Client: The target is 50S ribosomal protein L7/L12 from an unclassified member of the Spirulinaceae, and the sequence may be only one domain of it. The starting binder is an antibody Fv, and I number each chain sequentially.
Target sequence: MASVKVLAIVEQLKTLTLAETTELITLIETTFGVNVAPLQLKLQPPANPLTADLTSKTFAVVLEAVPTNKQAAALQIVWHASGSSLKQAKTLVQSLPSTIQAAVTFEEARTLKHRLESFGAKVTLQAAG
Starting Fv, VH and VL: VH: EVQLVQSGAEVKKPGESLKISCKGSGYTYTFSRIHWVRQAPGQRLEWMGSIRERTRKTAYNQKFKDRFVFSLDTSVSTAYLQISSLKAEDTAVYYCARDLFSILDYWGQGTTVTVSS VL: DIQMTQSPSSVSASVGDRVTITCSASQGIDEFLNWYQQKPGKAPKLLIYHASNLQSGVPSRFSGSGSGTDFTLTISSLQPEDFATYYCQYDDFGILTFGGGTKLEIK

Predicted structure:
């Protein structure tokens, strides 16, 4: 008998890309010290290499592209995320691709990526050693 | 889990001062803002202003430019709202809320302040 | 200065009803509008961000729509726990404006 919370998690898992599934499995294994290989197989039709350990790494958040009608939305989010003046935030949005955050936790990076993607931006995360 | 825990209720007399604390836990990054929001009894939510954790830059609603001061102590992950020269009209519940990338996703439980003689 | 006007100021409804609450901005605000639920004695809780995005953990009976100046929060089938006050909120580069609130009461 599945709880409402568990069912909601399953629905979110259905939306993951193969890359995101790999990242999730790595994070679960690292965080809980367990083997989640069966989950990885269920969520990853073609096999991909495992990504780096995400819990001890920092990430850069790179804004690759913004829809032409969403420049104001991108500017507001970048202003919130960069800790910069509005002038500096404008520069970042006008010179894409731009690094919005240079070294943040995976959770921070993923959250910012999700906010930007909510209006159609293209965002990549890069491990920042 | 992210939590904002505020200091307890205050009963004050006009002219006194107080300092409300808002202790954050469950997150470690400094790109968020802490907003202060007031709600007088039976009234709407009223934005007072904010302080950005990374830069300590403040923004105040013009109504609250006087007598209200926001500050941070990052060593204990705590934001503060200081109110001086209290007036009866300052009677309200005061909330802190975390702004992460344009949304107030976590709120403190509120601090009830009563100013009466 | 942008003003946010919520309507109705209060609404009385029964469990199972479809409820619609509106928020109008005095000028265009794109989709930078959030919706919050506040129960008596409790802090507000985020429901919808950027006009239409459902916050994690919020029931799917809540939905938001709109852009520009006119925004709507809809509860498709009202539940007992939904009786609360609802606020819209605009974010203008860290300067926040809340609507006047809509109190949803049981009929």
């Amino acid at each position: 008998m599945a709880s409402v919370k568990v069912l909601a998690i399953v629905e979110q898992l259905k939306t993951l890309t193969l890359a995101e599934t790999t990242e999730l499995i790595t994070l679960i294994e690292t965080t809980f010290g367990v083997n989640v290989a069966p989950l990885q197989l269920k969520l990853q039709p073609p096999a991909n290499p495992l990504t780096a350990d995400l819990t001890s790494k920092t990430f850069a958040v790179v804004l690759e592209a913004v829809p032409t009608n969403k420049q104001a939305a991108a500017l507001q989010i970048v202003w919130h995320a960069s800790g910069s003046s509005l002038k500096q935030a404008k520069t970042l949005v006008q010179s894409l691709p731009s690094t919005i955050q240079a070294a943040v936790t995976f959770e921070e990076a993923r959250t910012l990526k999700h906010r930007l993607e909510s209006f159609g931006a293209k965002v990549t995360l890069q491990a920042a050693g | 889990e992210v939590q904002l825990v505020q200091s307890g209720a205050e009963v004050k007399k006009p002219g006194e001062s107080l300092k409300i604390s808002c202790k954050g836990s469950g997150y470690t990054y400094t790109f968020s803002r802490i907003h202060w929001v007031r709600q007088a009894p039976g009234q709407r939510l009223e934005w007072m202003g904010s302080i950005r954790e990374r830069t300590r830059k403040t923004a105040y609603n013009q109504k609250f430019k006087d007598r209200f001061v926001f500050s941070l102590d990052t060593s204990v992950s705590t934001a503060y709202l200081q109110i001086s020269s209290l007036k009866a009209e300052d009677t309200a519940v005061y909330y802190c809320a975390r702004d992460l990338f344009s949304i107030l996703d976590y709120w403190g439980q509120g601090t009830t302040v009563t100013v009466s003689s | 200065d942008i003003q946010m006007t919520q309507s109705p100021s209060s609404v009385s409804a029964s469990v199972g009803d479809r409820v619609t609450i509106t928020c109008s901005a005095s000028q265009g605000i794109d989709e930078f509008l959030n919706w919050y639920q506040q129960k008596p004695g409790k802090a507000p809780k985020l429901l919808i961000y950027h006009a239409s995005n459902l916050q994690s953990g919020v029931p799917s009976r809540f939905s938001g729509s709109g852009s520009g100046t006119d925004f709507t929060l809809t509860i498709s089938s009202l539940q007992p726990e939904d009786f609360a006050t609802y606020y819209c909120q605009y974010d203008d580069f860290g300067i926040l404006t809340f609507g006047g609130g809509t109190k949803l009461e049981i009929k």
What does the site look like?

Consultant: It is mostly helical. Target residues Ala72 to Ala81 form one face, with Trp79 and His80 prominent, and Glu107 to Arg115 form another. In the starting model, VH covers Trp79, His80, Ala81 and the Glu108 to Arg115 stretch, while VL covers Lys70 to Trp79 and Leu86. Every structure here is modelled, and every effect on binding is a prediction drawn from those models, not a measurement.

Client: The first step is VL Phe93Val, in CDR-L3. What happens?

Consultant: The modelled interface deteriorates, so the starting design remains the baseline. Phe93 rests against the target's Leu75, Gln76, Trp79 and Leu86, and its backbone hydrogen-bonds to Gln76. Val93 keeps that bond and touches Trp79, but loses contact with Leu75 and Leu86. The likely reason is size: valine is too small to fill the greasy pocket that phenylalanine occupies.

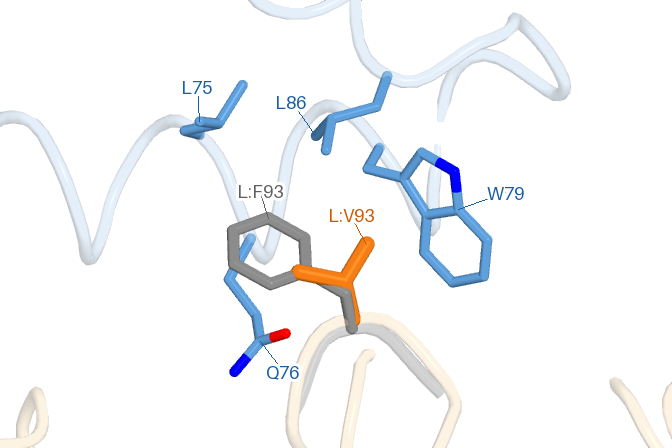
Close-up of VL Phe93Val, with the old side chain gray, the new one orange, and target residues Leu75, Gln76, Trp79 and Leu86 blue. Each close-up shows one of several predicted models, with close polar atoms joined by dashes; the text goes by what most predictions agree on, which may be fewer bonds.

Client: Next is VH Glu53Arg, in CDR-H2, which reverses a charge.

Consultant: This one is predicted to bind better, and it becomes the baseline. Yet neither Glu53 nor Arg53 makes a steady contact with the target. Elsewhere, VL His50 gains a hydrogen bond to Gln76 while the backbone of VL Phe93 loses its own to the same residue. That exchange doesn't explain the gain.

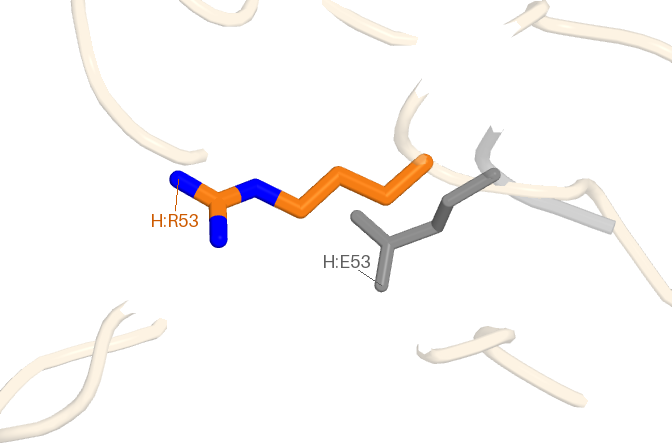
Close-up of VH Glu53Arg, with no target residue close enough to be drawn.

Client: And VH Ser102Lys, in CDR-H3?

Consultant: The prediction is worse binding, and the baseline stands. Ser102 sits against the target's His80. Lys102 instead reaches Gln76, with a hydrogen bond, and Ile77. VL pays for it: His50 loses both Gln76 and Ile77, and Phe32 loses Ala72. Probably the long, charged lysine takes up space that the VL side chains were using well.

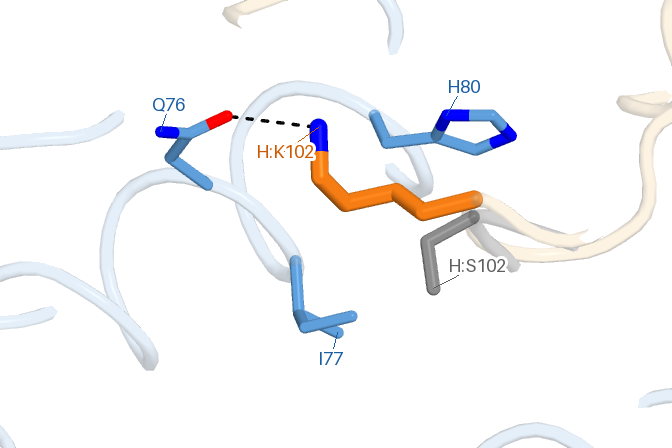
Close-up of VH Ser102Lys, with the old binder laid onto the new pose and target residues Gln76, Ile77 and His80 drawn.

Client: Then a double change in CDR-H1, VH Ser32Ala + Arg33Ile.

Consultant: No real change: it is predicted to bind about as well as the baseline, which stays. Ser32 has no steady contact before or after. Arg33 lies on Trp79 and hydrogen-bonds to His80; Ile33 keeps only Trp79. VH Arg52 compensates with side-chain hydrogen bonds to the backbone of Trp79 and His80, but VL His50 loses Gln76 and Ile77. Gains and losses seem to offset each other.

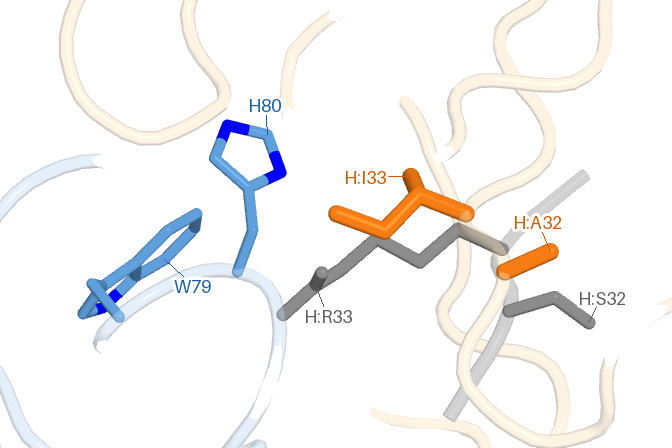
Close-up of VH Ser32Ala + Arg33Ile, with target residues Trp79 and His80 drawn.

Client: What about VH Arg33Ile alone?

Consultant: Again level with the baseline in the predictions, so nothing is carried forward. The isoleucine stays on Trp79 and gives up the hydrogen bond to His80, while VH Arg52 picks up one to the backbone of His80. On the VL side, the backbone of Phe93 regains its bond to Gln76 as His50 loses one. Arginine's polar contact appears replaceable here.

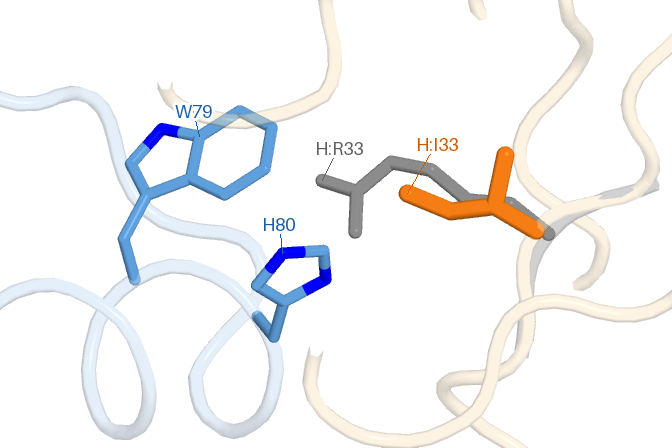
Close-up of VH Arg33Ile, with the old binder laid onto the new pose and target residues Trp79 and His80 drawn.

Client: The next step is VL Gly94Arg, in CDR-L3, beside Phe93.

Consultant: The modelled interface deteriorates sharply, and the baseline is unchanged. Gly94 only grazes Trp79 and His80, and the model can't settle on a position for Arg94. A plausible reading is that a long, charged side chain has no room where glycine had none at all.

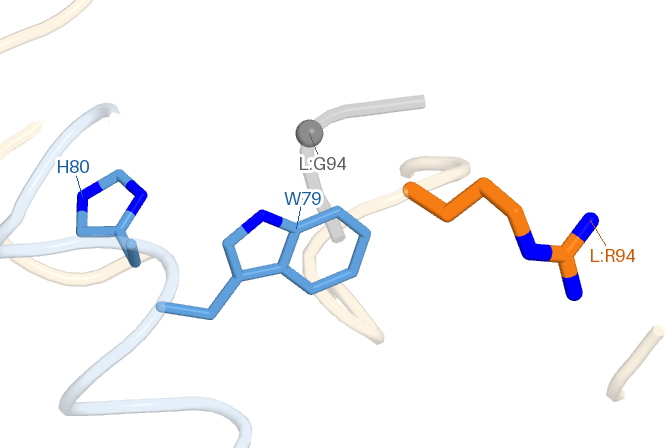
Close-up of VL Gly94Arg, with target residues Trp79 and His80 drawn.

Client: VH Ile103Gly, in CDR-H3, removes a side chain entirely. How does it fare?

Consultant: It is predicted to bind better and becomes the new baseline, on top of Glu53Arg. Ile103 lies against the target's Arg115; Gly103 touches nothing steadily. VL His50 gains a contact with Ala73. Perhaps a greasy side chain against a charged arginine was worth little, though the contacts alone don't account for an improvement.

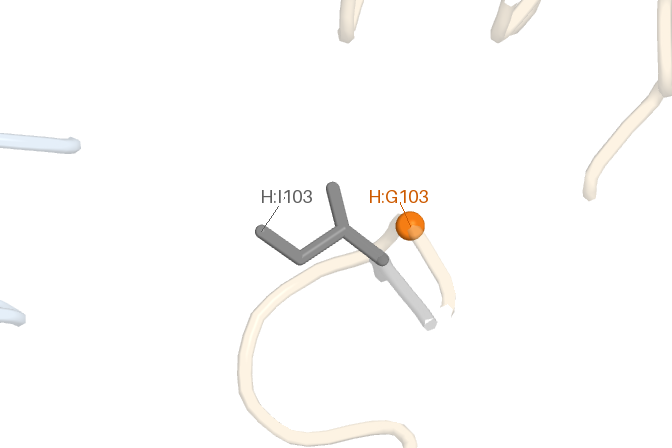
Close-up of VH Ile103Gly, with the old binder laid onto the new pose and no target residue close enough to be drawn.

Client: Back to VL position 93, now with Phe93Ile.

Consultant: Predicted binding is far worse, so the baseline holds. Ile93 stays on Gln76 and Trp79 but, like valine earlier, loses Leu75 and Leu86. VH Phe31 also loses Gly83. Isoleucine is greasy enough, so the shortfall is more likely the missing size and flat ring of phenylalanine.

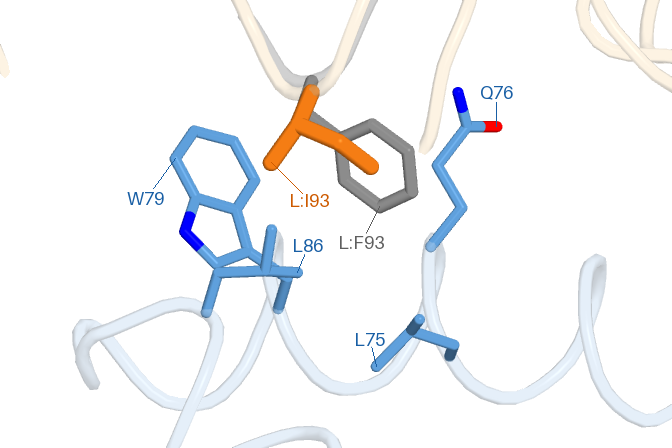
Close-up of VL Phe93Ile, with target residues Leu75, Gln76, Trp79 and Leu86 drawn.

Client: And VH Ser32Ala by itself, in CDR-H1?

Consultant: The modelled interface is about as good as before, and the baseline stays. Neither serine nor alanine makes a steady contact with the target, and no other contact changes. Swapping one small side chain for another away from the target would be expected to matter little.

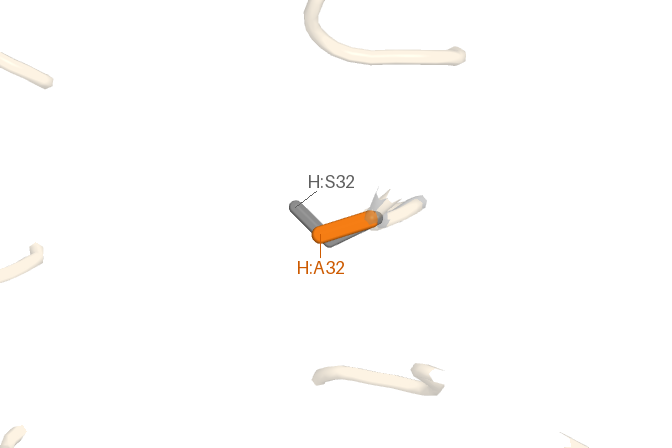
Close-up of VH Ser32Ala, with the old binder laid onto the new pose and no target residue close enough to be drawn.

Client: VL position 94 comes up again, as Gly94Phe.

Consultant: A large predicted loss, and the baseline remains. Gly94 makes only slight contact with Trp79, and Phe94, like Arg94, finds no reliable place in the model. Since one is charged and the other greasy, bulk is the likelier problem than polarity.

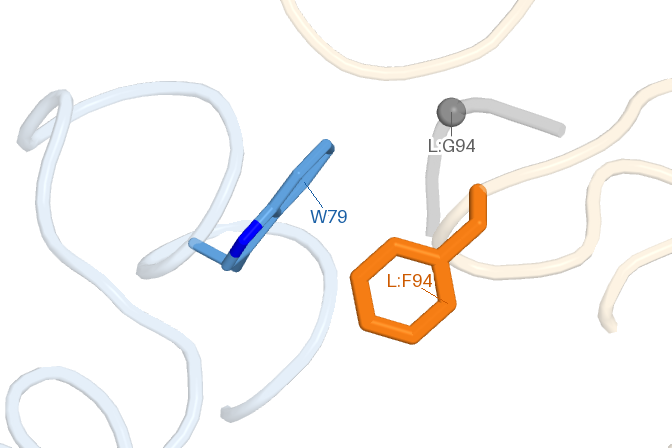
Close-up of VL Gly94Phe, with the variant laid onto the earlier design's pose and target residue Trp79 drawn.

Client: Next, VH Arg33Tyr in CDR-H1.

Consultant: It is predicted to bind much worse, leaving the baseline in place. Tyr33 still lies on Trp79, as Arg33 does. Three hydrogen bonds even appear, from VH Ser32, Arg52 and Asp99 to Trp79 or His80. Against that, VH Tyr29 loses Glu108 and Thr111, and the backbone of VH Thr30 loses its bond to Glu108. These mixed contacts don't explain so large a drop.

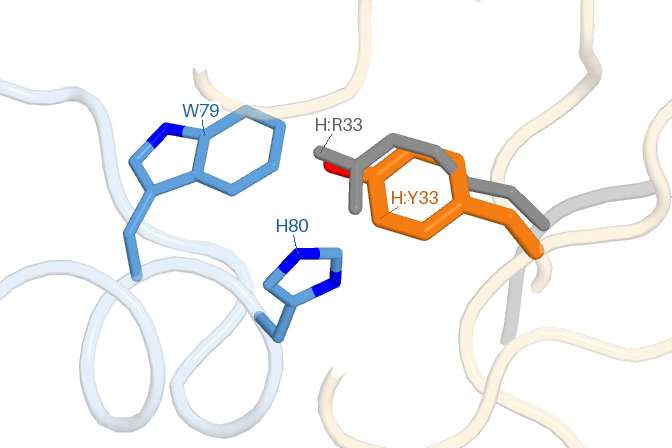
Close-up of VH Arg33Tyr, with target residues Trp79 and His80 drawn.

Client: A VL pair follows: Phe32Val in CDR-L1 + Phe93Tyr in CDR-L3.

Consultant: The pair comes out level with the baseline, which is kept. Phe32 touches Ala72 and Gln76; Val32 touches Ala73, Gln76 and Ile77. Tyr93 holds all four of phenylalanine's contacts, and its backbone hydrogen-bonds to Gln76. Keeping an aromatic ring at 93 probably helps, but the two mutations come together, so their separate effects are unknown.

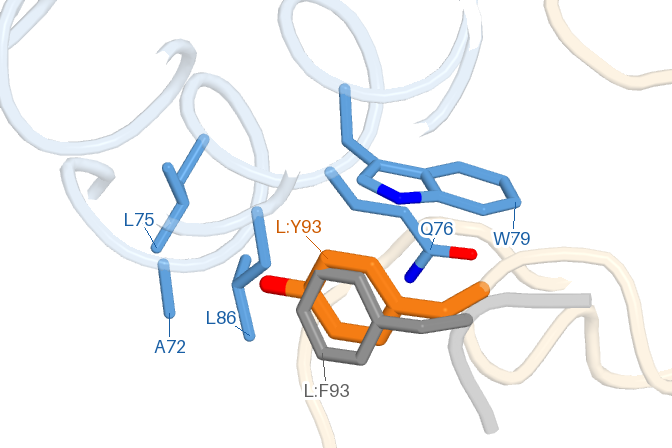
Close-up of VL Phe93Tyr, with target residues Ala72, Leu75, Gln76, Trp79 and Leu86 drawn.

Client: Another VL pair: Phe32His in CDR-L1 + Asp91Gly in CDR-L3.

Consultant: The modelled interface deteriorates badly, and the baseline stands. Phe32 covers Ala72 and Gln76, while Asp91 hydrogen-bonds to Gln76 through its backbone and also to His80. Neither replacement settles into a dependable position. Glycine has no side chain to offer His80, and histidine is more polar than phenylalanine, but nothing here says which mutation does the damage.

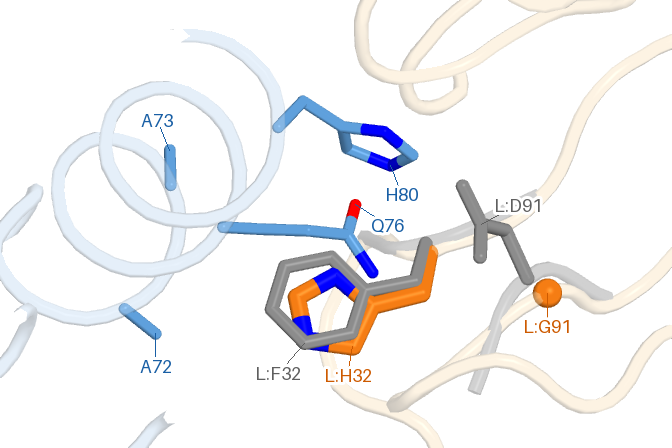
Close-up of VL Phe32His + Asp91Gly, with the variant laid onto the earlier design's pose and target residues Ala72, Ala73, Gln76 and His80 drawn.

Client: What does VL Asp30Glu do, in CDR-L1?

Consultant: Very little: predicted binding matches the baseline, which is retained. Both side chains rest against Ala72. They carry the same charge and differ only slightly in length, which fits the flat result.

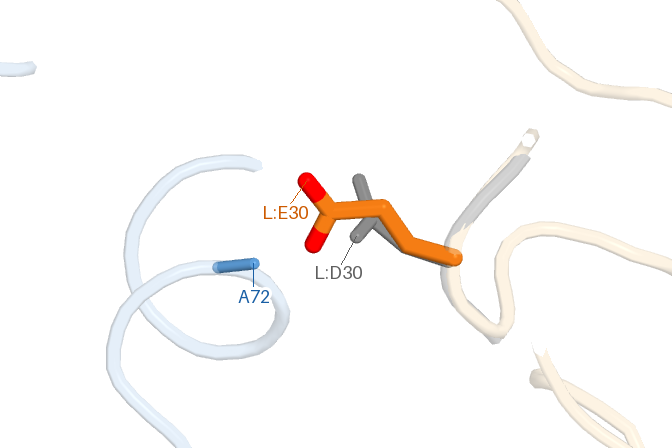
Close-up of VL Asp30Glu, with target residue Ala72 drawn.

Client: VH Ser32Ala + Arg33Ile returns, now on the baseline that carries Glu53Arg and Ile103Gly.

Consultant: This time the pair is predicted to bind better, and it becomes the baseline. Position 32 still has no steady contact. Arg33 lies on Trp79, whereas Ile33 lies on His80. VH Phe31 gains a backbone hydrogen bond to His80 and contacts with Glu108 and Leu112, giving up Ser82 and Gly83; VL His50 loses Ile77. The better-placed Phe31 may account for the gain. Arg33Ile alone is untested on this background, so the credit stays with the pair.

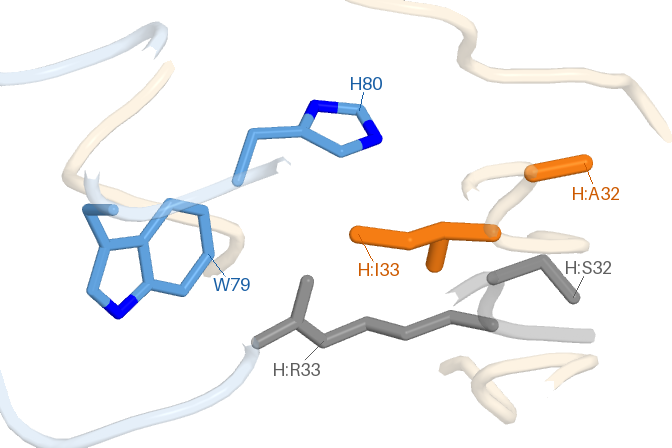
Close-up of VH Ser32Ala + Arg33Ile, with target residues Trp79 and His80 drawn.

Client: Then VH Phe101Gln, in CDR-H3.

Consultant: Predicted binding falls far below the baseline, which stays. Phe101 spans Ile77, His80, Ala81, Thr111, Leu112 and Arg115. Gln101 keeps only Leu112 and Arg115, adding a backbone hydrogen bond to Arg115. The whole binder shifts, and VH Tyr29, Thr30 and Phe31 lose contacts with Glu107, Glu108 and His80. Polar glutamine is likely a poor substitute for a large greasy ring here.

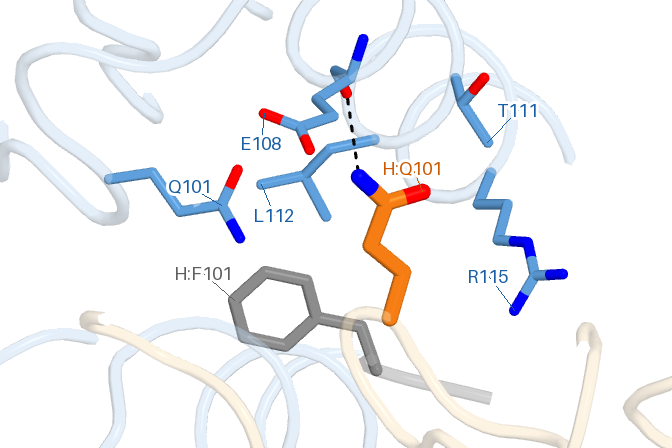
Close-up of VH Phe101Gln, with the old binder laid onto the new pose and target residues Gln101, Glu108, Thr111, Leu112 and Arg115 drawn.

Client: And VH Arg54Thr, in CDR-H2?

Consultant: Much worse in the predictions, so the baseline is kept. Arg54's side chain hydrogen-bonds to the backbone of Ala81 and to Gln101; Thr54 has no steady contact. The binder shifts again, and VH Phe31 loses His80 and Glu108. Threonine is probably too short to replace arginine's reach.

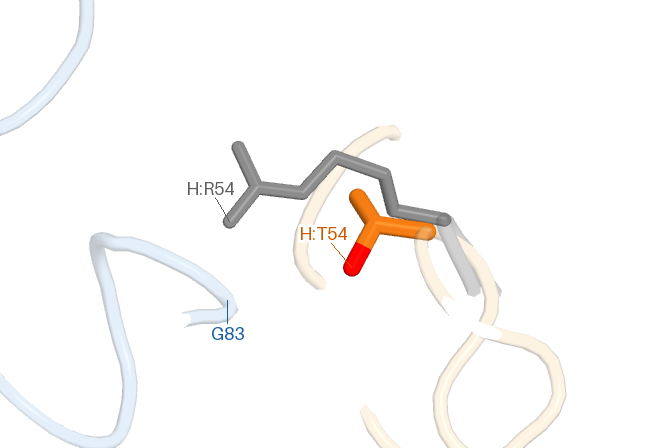
Close-up of VH Arg54Thr, with the old binder laid onto the new pose and target residue Gly83 drawn.

Client: Which design stands as the best overall?

Consultant: The one carrying VH Ser32Ala + Arg33Ile + Glu53Arg + Ile103Gly, with VL unchanged. It is predicted to bind far better than the starting design.
Best Fv, VH and VL: VH: EVQLVQSGAEVKKPGESLKISCKGSGYTYTFAIIHWVRQAPGQRLEWMGSIRRRTRKTAYNQKFKDRFVFSLDTSVSTAYLQISSLKAEDTAVYYCARDLFSGLDYWGQGTTVTVSS VL: DIQMTQSPSSVSASVGDRVTITCSASQGIDEFLNWYQQKPGKAPKLLIYHASNLQSGVPSRFSGSGSGTDFTLTISSLQPEDFATYYCQYDDFGILTFGGGTKLEIK

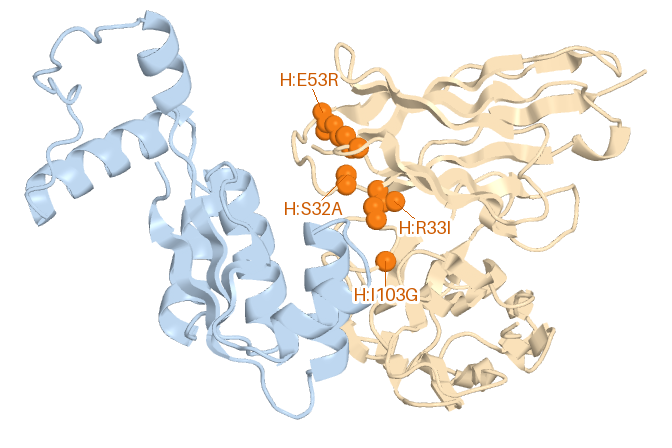
The whole final complex, with the target pale blue, the binder pale orange, and the side chains that differ from the start shown as orange spheres.

Client: So what does this target want from a binder?

Consultant: The predictions favor two large aromatic anchors. VL Phe93 fills the pocket of Leu75, Gln76, Trp79 and Leu86; valine and isoleucine fall short, while tyrosine holds up, though only tested beside Phe32Val. VH Phe101 covers Ile77, Ala81 and Leu112, where glutamine fails. VH position 54 favors a long side chain that can hydrogen-bond, as arginine does with Ala81 and Gln101.

Some positions favor restraint. VL 94 should stay glycine rather than take on bulk, VH 102 prefers serine to lysine, and VH 103 prefers glycine to isoleucine. At VH 53, arginine is favored over glutamate for reasons the contacts don't show. At VH 33, avoid tyrosine; isoleucine is neutral on an earlier baseline and favorable, together with Ala32, on a later one. VL 30 accepts either acid.

Doubt remains at VL 32 and 91: changing both to histidine and glycine is costly, but the blame can't be divided. VL Glu31, which forms a salt bridge with Lys70, is untested, yet an acid there suits the target's positive charge and seems worth keeping.